Student: The target is an HTH arsR-type domain-containing protein from Actinomycetota, possibly just one domain of it. Its site takes in a helix end and the following loop, along with nearby strands and helices. The binder is an antibody Fv.

The target sequence is: MSIKPVVTQNTTAMTPGSDEGTFPTGPVAGVQQLLVALADPVRLEMVRRLRNTGVPMACAQLYDGINKSTATHHFKTLREAGITERLVIDGQTHQRLRADEVDAAVPGLLDSIVDSANREATARVGS

The starting design is: VH: EVKLQESGPSLVKPSQTLSLTCSVTGDSVINGQWSWIRQFPGNRLEYMGFVDVDGITLYNPSLKSRISITRDTSKNQYYLDLNSVTTEDTAVYYCANYYKGYWGQGTTVTVSS VL: DIELTQSPATLSVTPGNSVSISCRASQSSSTSSGSSVMFWYQQKSHESPRLLIKYASTLLSGIPSRFSGSGSGTDFTLSINSVETEDLAVYFCQQRYLFSFTFGGGTKLEIK

Predicted structure:
């Protein structure tokens, strides 16, 4: 598997102490809670990265320039909204976007928001 | 509206590099995950890999040392390079956007001396 | 590695009858919410594959209601009620969960 590094931040501080595997997440929240969860620039960037790869990402790959306790609060907000789920792969905590589940609950929401976020990210780089 | 079109040689000799182009119209290659999938004689499908919005690639482990997927955002194209081909690489090659469900029409590549 | 075994390899059916196609996974792929990450594709002759069903049972918009999917864990089924001549195709299951991107071997549906 050939993945270019996209994140240069703390990697091990996000790993759960003793748990391996998938951690259960409740149902996808209603549209109001989904919008609130996505209204933060850090959480939107986390979701943008997860949607773009379509595979689980290690927690450290999902943020830049914030500390791990702040990132942990953002991960919790996304999980409580049912947007992401936490899992442990090879002893390291990862986040998975529940893209199919969110699409089933509110068709088109993720695609619209992520496509717009990608265009904004591309415009910043190109200017 | 969105169209994907594969192009490249239909015949490649063993040990050479197979190079294919996917031309995208109606959407930008910087907006999504862009994949290559191939279909062998006898209908078997194999997912080969992708390049995403941020330029991150993921490859099928069975191809890892031979495959490269790249893109040229100025031409709105992405590419497959498959090195050291053998007759077992004879297949129909599809480009696709996995999330949006768009597939090209496919291009047949025969590897033969 | 997750392997998908489809059966039967070939079906032959008279229009108006119903068929079922099986896909068996070597490992379970349910999400934490109980969703199954199994997809069904139809491929007509000389065409690229077309997605019919996502999440094992969710029919895509524009797909005829005679198609349905069911199953969980390792055993999944695509059903076609009252088969029509336009349903002549090869049908594939696909699992995409975590890093697994596996297709089944396909089932050829022939119309008598």
């Amino acid at each position: 598997m050939s993945i270019k590094p996209v994140v240069t931040q703390n990697t091990t501080a996000m790993t759960p102490g003793s748990d391996e595997g998938t951690f259960p997440t409740g149902p996808v929240a209603g549209v109001q809670q989904l919008l609130v969860a996505l209204a933060d620039p850090v959480r939107l960037e986390m979701v943008r990265r997860l949607r773009n790869t379509g595979v689980p990402m290690a927690c450290a790959q999902l943020y830049d320039g914030i500390n791990k306790s702040t990132a942990t609060h953002h991960f919790k907000t996304l999980r409580e909204a049912g947007i992401t789920e936490r899992l442990v792969i090879d002893g390291q905590t990862h986040q998975r976007l529940r893209a199919d589940e969110v699409d089933a609950a509110v068709p088109g929401l993720l695609d619209s928001i992520v496509d717009s976020a990608n265009r904004e990210a591309t415009a910043r780089v190109g200017s | 509206e969105v169209k994907l079109q594969e192009s490249g040689p239909s015949l490649v000799k063993p040990s050479q590099t197979l190079s294919l182009t996917c031309s995208v119209t109606g959407d930008s290659v910087i907006n999504g995950q862009w994949s290559w999938i191939r279909q062998f004689p006898g209908n078997r499908l194999e997912y080969m890999g992708f390049v995403d919005v941020d330029g991150i690639t993921l490859y099928n482990p069975s191809l890892k040392s031979r495959i490269s997927i790249t893109r040229d955002t100025s031409k709105n194209q992405y590419y497959l390079d498959l090195n050291s081909v053998t007759t077992e690489d004879t297949a129909v090659y599809y480009c696709a956007n996995y999330y949006k469900g768009y597939w090209g029409q496919g291009t047949t590549v025969t590897v033969s001396s | 590695d997750i392997e998908l075994t489809q059966s039967p390899a070939t079906l032959s059916v008279t229009p108006g009858n119903s068929v079922s196609i099986s896909c068996r996974a070597s490992q379970s792929s349910s999400t934490s919410s109980g969703s199954s990450v199994m997809f069904w594709y139809q491929q007509k002759s000389h065409e690229s594959p077309r997605l019919l069903i996502k999440y094992a049972s969710t029919l895509l918009s524009g797909i005829p209601s005679r198609f349905s999917g069911s199953g969980s864990g390792t055993d999944f089924t695509l059903s076609i009620n009252s088969v029509e001549t336009e349903d002549l195709a090869v049908y594939f299951c696909q699992q995409r969960y975590l890093f697994s991107f596996t297709f089944g071997g396909g089932t050829k549906l022939e119309i008598k």

Tutor: Every structure and binding outcome here is a computational prediction, and none comes from an assay. Residues are numbered sequentially along each chain, not by an antibody scheme.

Student: Does heavy-chain D52Q weaken the interaction with the target?

Tutor: Yes, it is predicted to weaken it greatly. In the starting design, this CDR-H2 aspartate rests against target N52. With glutamine, no reliable binding arrangement emerges, so there are no new contacts to inspect. The added length or the lost charge may be responsible. The starting design remains the running best.

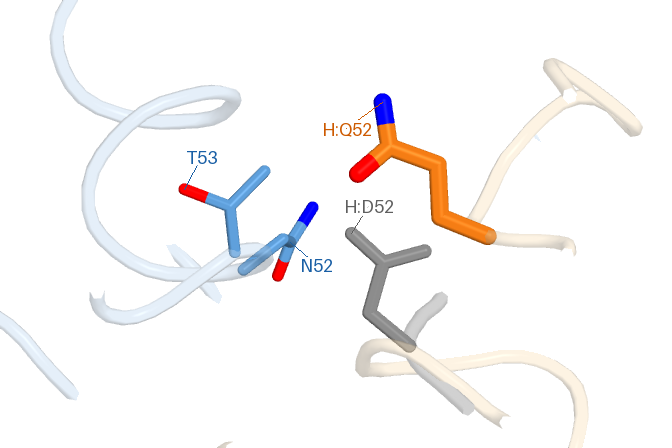
Heavy-chain D52Q beside target N52 and T53, with the old side chain gray, the new one orange and target residues blue. Each close-up shows one of several predicted models, with close polar atoms joined by dashes; a bond that most other predictions lack is treated as absent in the text.

Student: True or false: with heavy-chain D54E, the binder no longer binds as well as the running best.

Tutor: True, predicted binding is far poorer, and the change is dropped. The aspartate, also in CDR-H2, forms a salt bridge with target R48 and a hydrogen bond to target N52. The mutant cannot be placed on the target with confidence. Glutamate keeps the charge but adds a methylene, which suggests that the carboxylate's exact position matters.

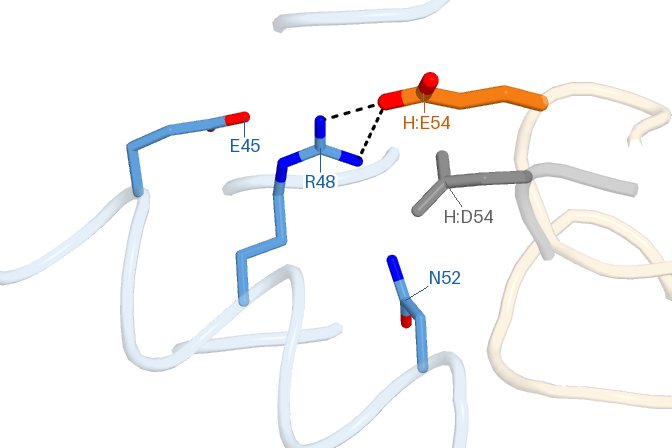
Heavy-chain D54E with target E45, R48 and N52.

Student: If a mutant with heavy-chain D52Y and light-chain S32G were built, would it beat the running best?

Tutor: Probably not; it is expected to fall far short, so neither change is kept. The aspartate lies against target N52, and the CDR-L1 serine hydrogen-bonds to target E85. The mutant has no dependable modelled complex. Tyrosine could crowd CDR-H2, while glycine removes a hydroxyl and may loosen its loop, but their effects cannot be separated.

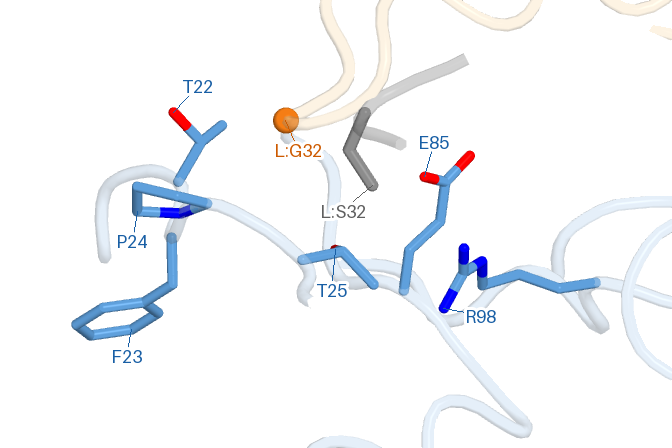
Light-chain S32G with target T22 through T25, E85 and R98.

Student: Say whether light-chain Y97F raises binding.

Tutor: It does in the prediction, and this mutant becomes the running best. The CDR-L3 tyrosine only grazes target T22 and R96, whereas phenylalanine settles against target P16. The binder shifts, and light-chain S35 gains a hydrogen bond to target E101. Losing the hydroxyl may let the ring sit more comfortably against the nonpolar proline.

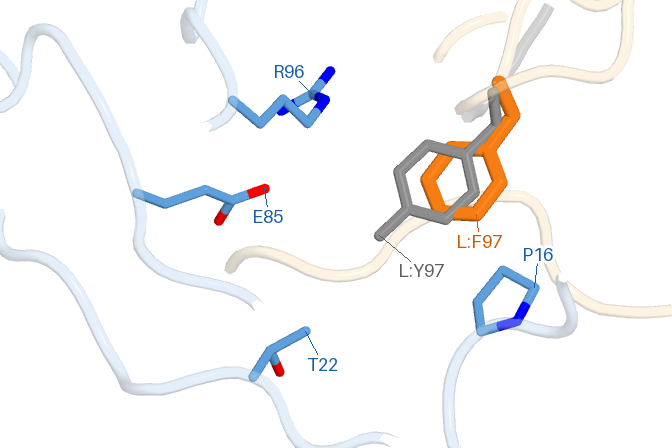
Light-chain Y97F with target P16, T22, E85 and R96.

Student: Does heavy-chain Y99R compromise recognition of the target?

Tutor: No, modelled recognition improves, and the change joins the running best. The CDR-H3 tyrosine contacts target R51 and G54 and hydrogen-bonds to the latter's backbone. With the binder repositioned, arginine still lies against R51 and forms salt bridges with target D111 and D115. Those acidic partners plausibly outweigh the repulsion from having R51's positive charge so close.

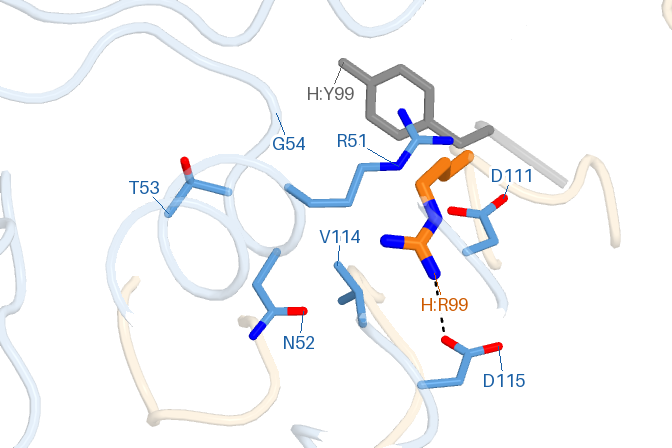
Heavy-chain Y99R with target R51, G54, D111 and D115.

Student: What does heavy-chain Q33R do to affinity for the target?

Tutor: It leaves predicted affinity about the same. In CDR-H1, glutamine and arginine both hydrogen-bond to the backbone of target T53. Arginine also leans on T53 and target G54, without evident benefit. The shared backbone bond may be what counts here. The running best keeps glutamine.

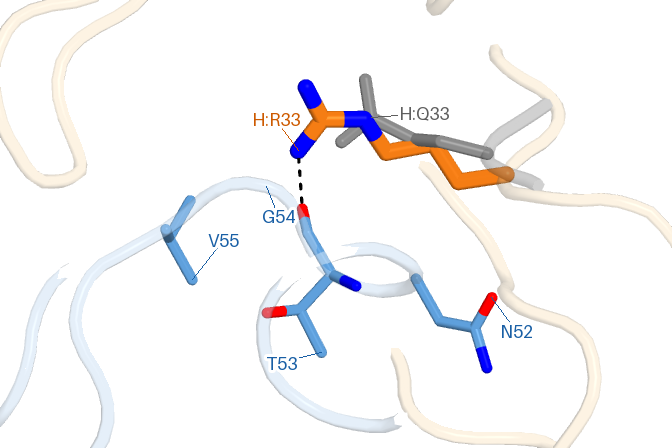
Heavy-chain Q33R with target N52, T53, G54 and V55.

Student: Does light-chain F99T weaken the interaction?

Tutor: Yes, the computed interaction is weaker, so the change is discarded. This CDR-L3 phenylalanine spans a nonpolar patch made of target V7, V55, P56 and I89. Threonine reaches only V55, and the binder moves. A small, partly polar side chain seems unable to cover that surface.

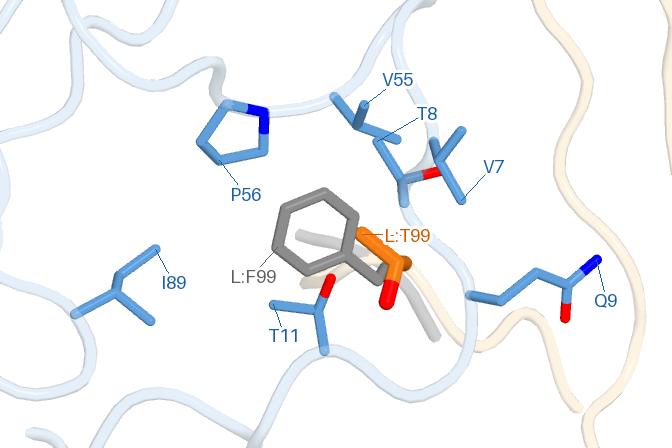
Light-chain F99T with target V7, V55, P56 and I89.

Student: True or false: light-chain F99L binds less well than the running best.

Tutor: True, it is predicted to bind less well and is not kept. Leucine is hydrophobic, yet of that patch it too touches only target V55. As the binder shifts, heavy-chain Q33 gains a hydrogen bond to the backbone of target N52. However, heavy-chain I56 leaves target T53, light-chain L98 leaves target P56, and heavy-chain R99 loses its salt bridge to target D111. Hydrophobicity alone appears insufficient.

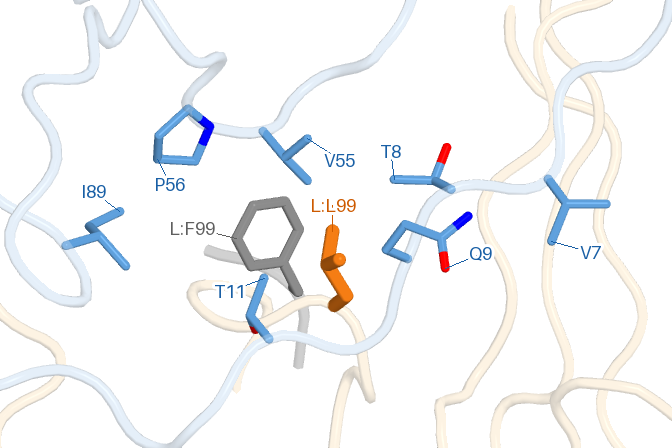
Light-chain F99L with target V7, V55, P56 and I89.

Student: Would light-chain F99I, if built, beat the running best?

Tutor: Probably not; its predicted binding falls short. Isoleucine retains target V7 and V55 but misses P56 and I89, and the salt bridge from heavy-chain R99 to target D111 again disappears. Together, these replacements suggest that a broad, flat ring suits the patch better than a branched side chain. Phenylalanine stays.

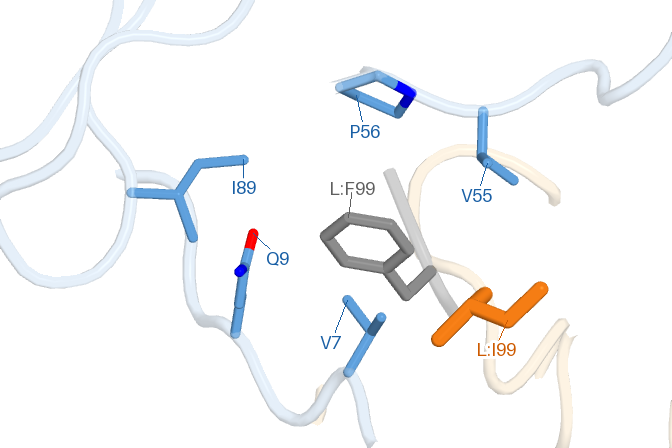
Light-chain F99I with target V7, Q9, V55, P56 and I89.

Student: Say whether heavy-chain N31L together with light-chain V37Y raises binding.

Tutor: It does, as modelled, and both enter the running best. The CDR-H1 asparagine only brushes target D115, N118 and R119, while leucine nestles against N118, R119 and T122 on that helix, probably using their side-chain carbons as a nonpolar surface. In CDR-L1, valine has no lasting contact, and tyrosine just reaches target R96 and L97.

The binder also moves. Heavy-chain Q33 and R99 gain hydrogen bonds to the backbones of target N52 and R51, respectively, and light-chain T31 trades target R96 for E85. Heavy-chain I56 leaves target T53, and light-chain S32 loses its bond to target E85. Leucine's contacts are the more obvious gain, but neither change can be credited alone.

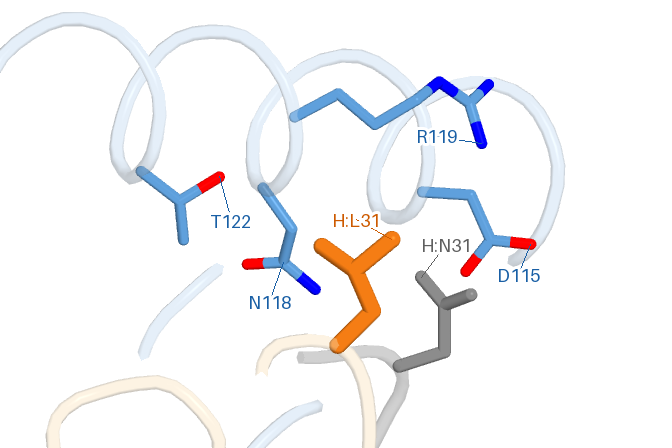
Heavy-chain N31L with target D115, N118, R119 and T122.

Student: Do heavy-chain F50I and L58I together compromise recognition?

Tutor: Yes, predicted recognition suffers badly, and both are rejected. In CDR-H2, F50 rests on target T53 and L58 on target P5 and V55. Afterwards, heavy-chain I50 has no stable contact and I58 sits against target T53 instead.

The shifted binder loses hydrogen bonds from heavy-chain Q33 to the target T53 backbone, heavy-chain T57 to target S2, and light-chain S33 to target E101. New ones, from heavy-chain Q33 to target N52 and light-chain S35 and Y37 to target R96, apparently do not compensate. Either change could be disturbing the fit around target T53.

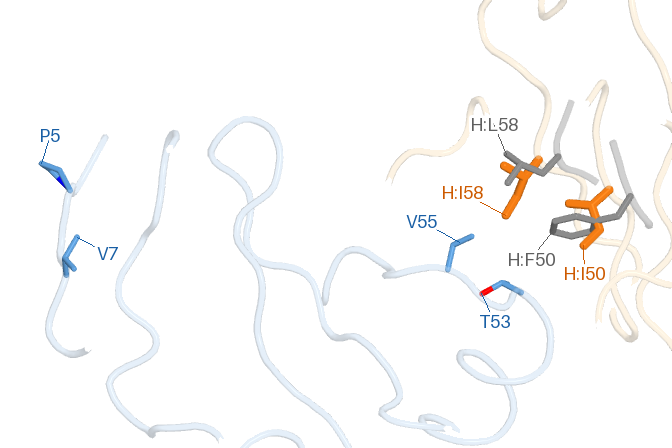
Heavy-chain F50I and L58I with target P5, V7, T53 and V55.

Student: What do heavy-chain D54Y and light-chain S28Y do to affinity?

Tutor: They sharply reduce predicted affinity, so the running best stands. The aspartate pairs with target R48, while the CDR-L1 serine hardly meets target T11. No trustworthy arrangement emerges for the mutant. Losing the salt bridge is a reasonable suspect, given heavy-chain D54E, though the light-chain tyrosine may contribute.

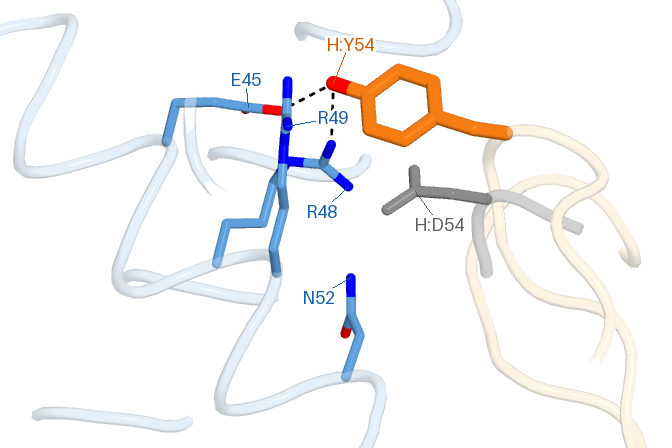
Heavy-chain D54Y with target E45, R48, R49 and N52.

Student: Do light-chain S35Y and Y55Q weaken the interaction?

Tutor: Yes, the modelled interaction weakens, and neither is retained. In CDR-L1, serine's hydrogen bond to target E101 gives way to tyrosine simply resting against it. In CDR-L2, glutamine contacts target D100 as tyrosine does. The binder shifts, separating heavy-chain I56 from target I3 and breaking hydrogen bonds from heavy-chain T57 to target S2 and light-chain S33 to target E101. This acidic spot may prefer small hydrogen-bond donors, though the pairing leaves the cause uncertain.

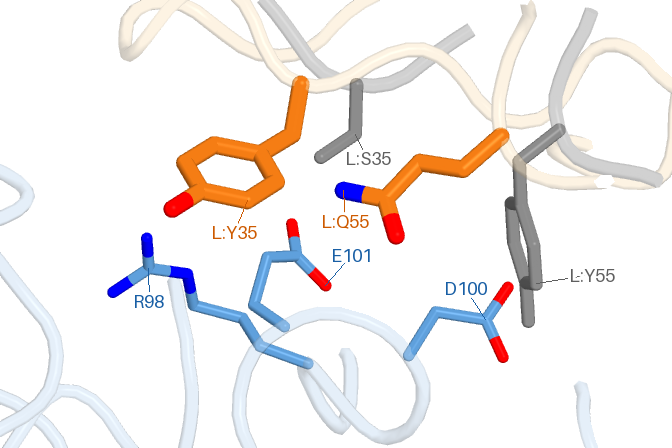
Light-chain S35Y and Y55Q with target R98, D100 and E101.

Student: True or false: with light-chain F99D, binding no longer matches the running best.

Tutor: True, computed binding is much worse, and phenylalanine stays. In the current running best, the ring only skims target V55, and aspartate contacts target V7, so the local contacts explain little. Elsewhere, light-chain F97 loses its packing with target T11 and R96 and its backbone hydrogen bond to R96, while light-chain T31 gains contact with R96 and light-chain L98 with target P56. Placing a charge beside a nonpolar patch is probably costly.

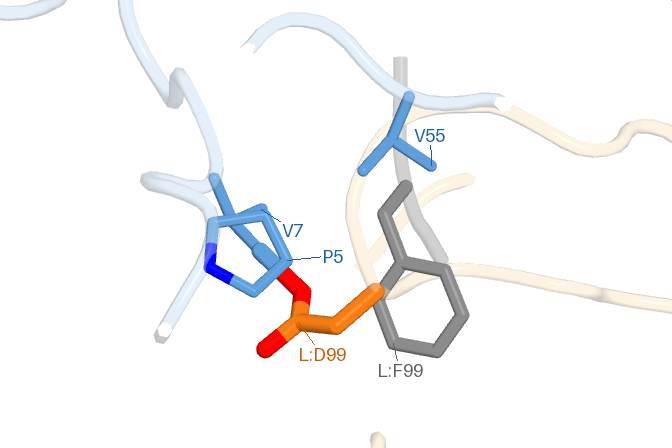
Light-chain F99D with target P5, V7 and V55.

Student: Assuming a mutant with light-chain S28N and F97Y were built, would it beat the running best?

Tutor: Most likely, yes; it is predicted to bind better and becomes the running best. Serine's faint touch on target T11 gives way to an asparagine with no consistent contact. The restored tyrosine keeps phenylalanine's packing and backbone hydrogen bond with target R96 but leaves T11.

As the binder resettles, light-chain F99 regains target P56 and I89, and heavy-chain I56 regains target T53. Heavy-chain T57 loses its bond to target S2, and heavy-chain L58 leaves target V55. The benefit may therefore be indirect. Since Y97F helps earlier, either the preference at light-chain 97 depends on its surroundings or S28N supplies the gain.

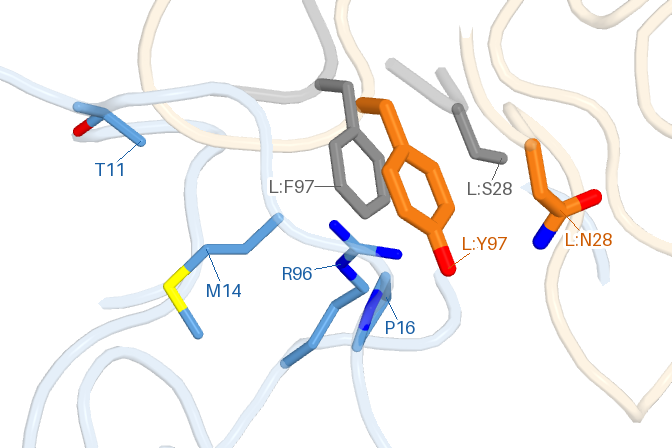
Light-chain S28N and F97Y with target T11, M14, P16 and R96.

Student: Which design is best overall?

Tutor: That last mutant, with a confidently modelled interface and far better predicted binding than the start. It carries heavy-chain N31L and Y99R and light-chain S28N and V37Y, with light-chain 97 back to tyrosine.

Its sequence is: VH: EVKLQESGPSLVKPSQTLSLTCSVTGDSVILGQWSWIRQFPGNRLEYMGFVDVDGITLYNPSLKSRISITRDTSKNQYYLDLNSVTTEDTAVYYCANYRKGYWGQGTTVTVSS VL: DIELTQSPATLSVTPGNSVSISCRASQNSSTSSGSSYMFWYQQKSHESPRLLIKYASTLLSGIPSRFSGSGSGTDFTLSINSVETEDLAVYFCQQRYLFSFTFGGGTKLEIK

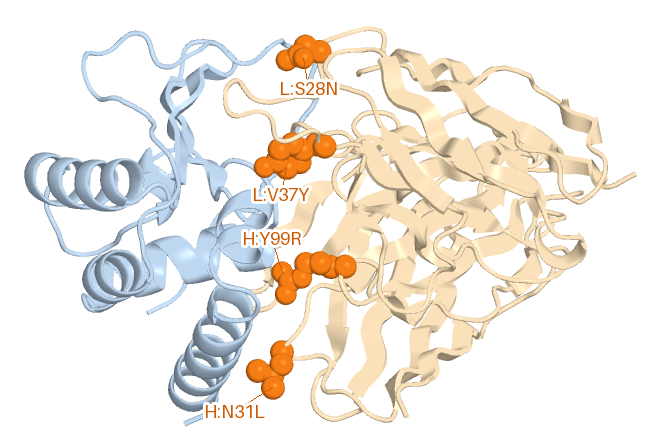
The final complex, with the target pale blue, the binder pale orange and side chains that differ from the start as orange spheres.

Student: What does this target want from a binder?

Tutor: On the heavy chain, the predictions favor short aspartates at 52 and 54, facing target N52 and R48, with F50 against target T53 and a hydrogen-bond donor at 33 for the nearby backbone. They favor arginine at 99 beside target R51, although its earlier salt bridges are not among the final contacts. Leucine at 31 covers the target helix from N118 to T122, with its benefit seen only alongside light-chain Y37.

On the light chain, they favor phenylalanine at 99 over target V55, P56 and I89, aromatic residues at 37 and 97 against target R96, and small hydroxyl side chains at 33 and 35 near target E101 and D100.

They argue against enlarging the heavy-chain aspartates or replacing light-chain F99 with anything smaller, especially an acid. They also disfavor heavy-chain F50I with L58I and light-chain S35Y with Y55Q, though only as pairs.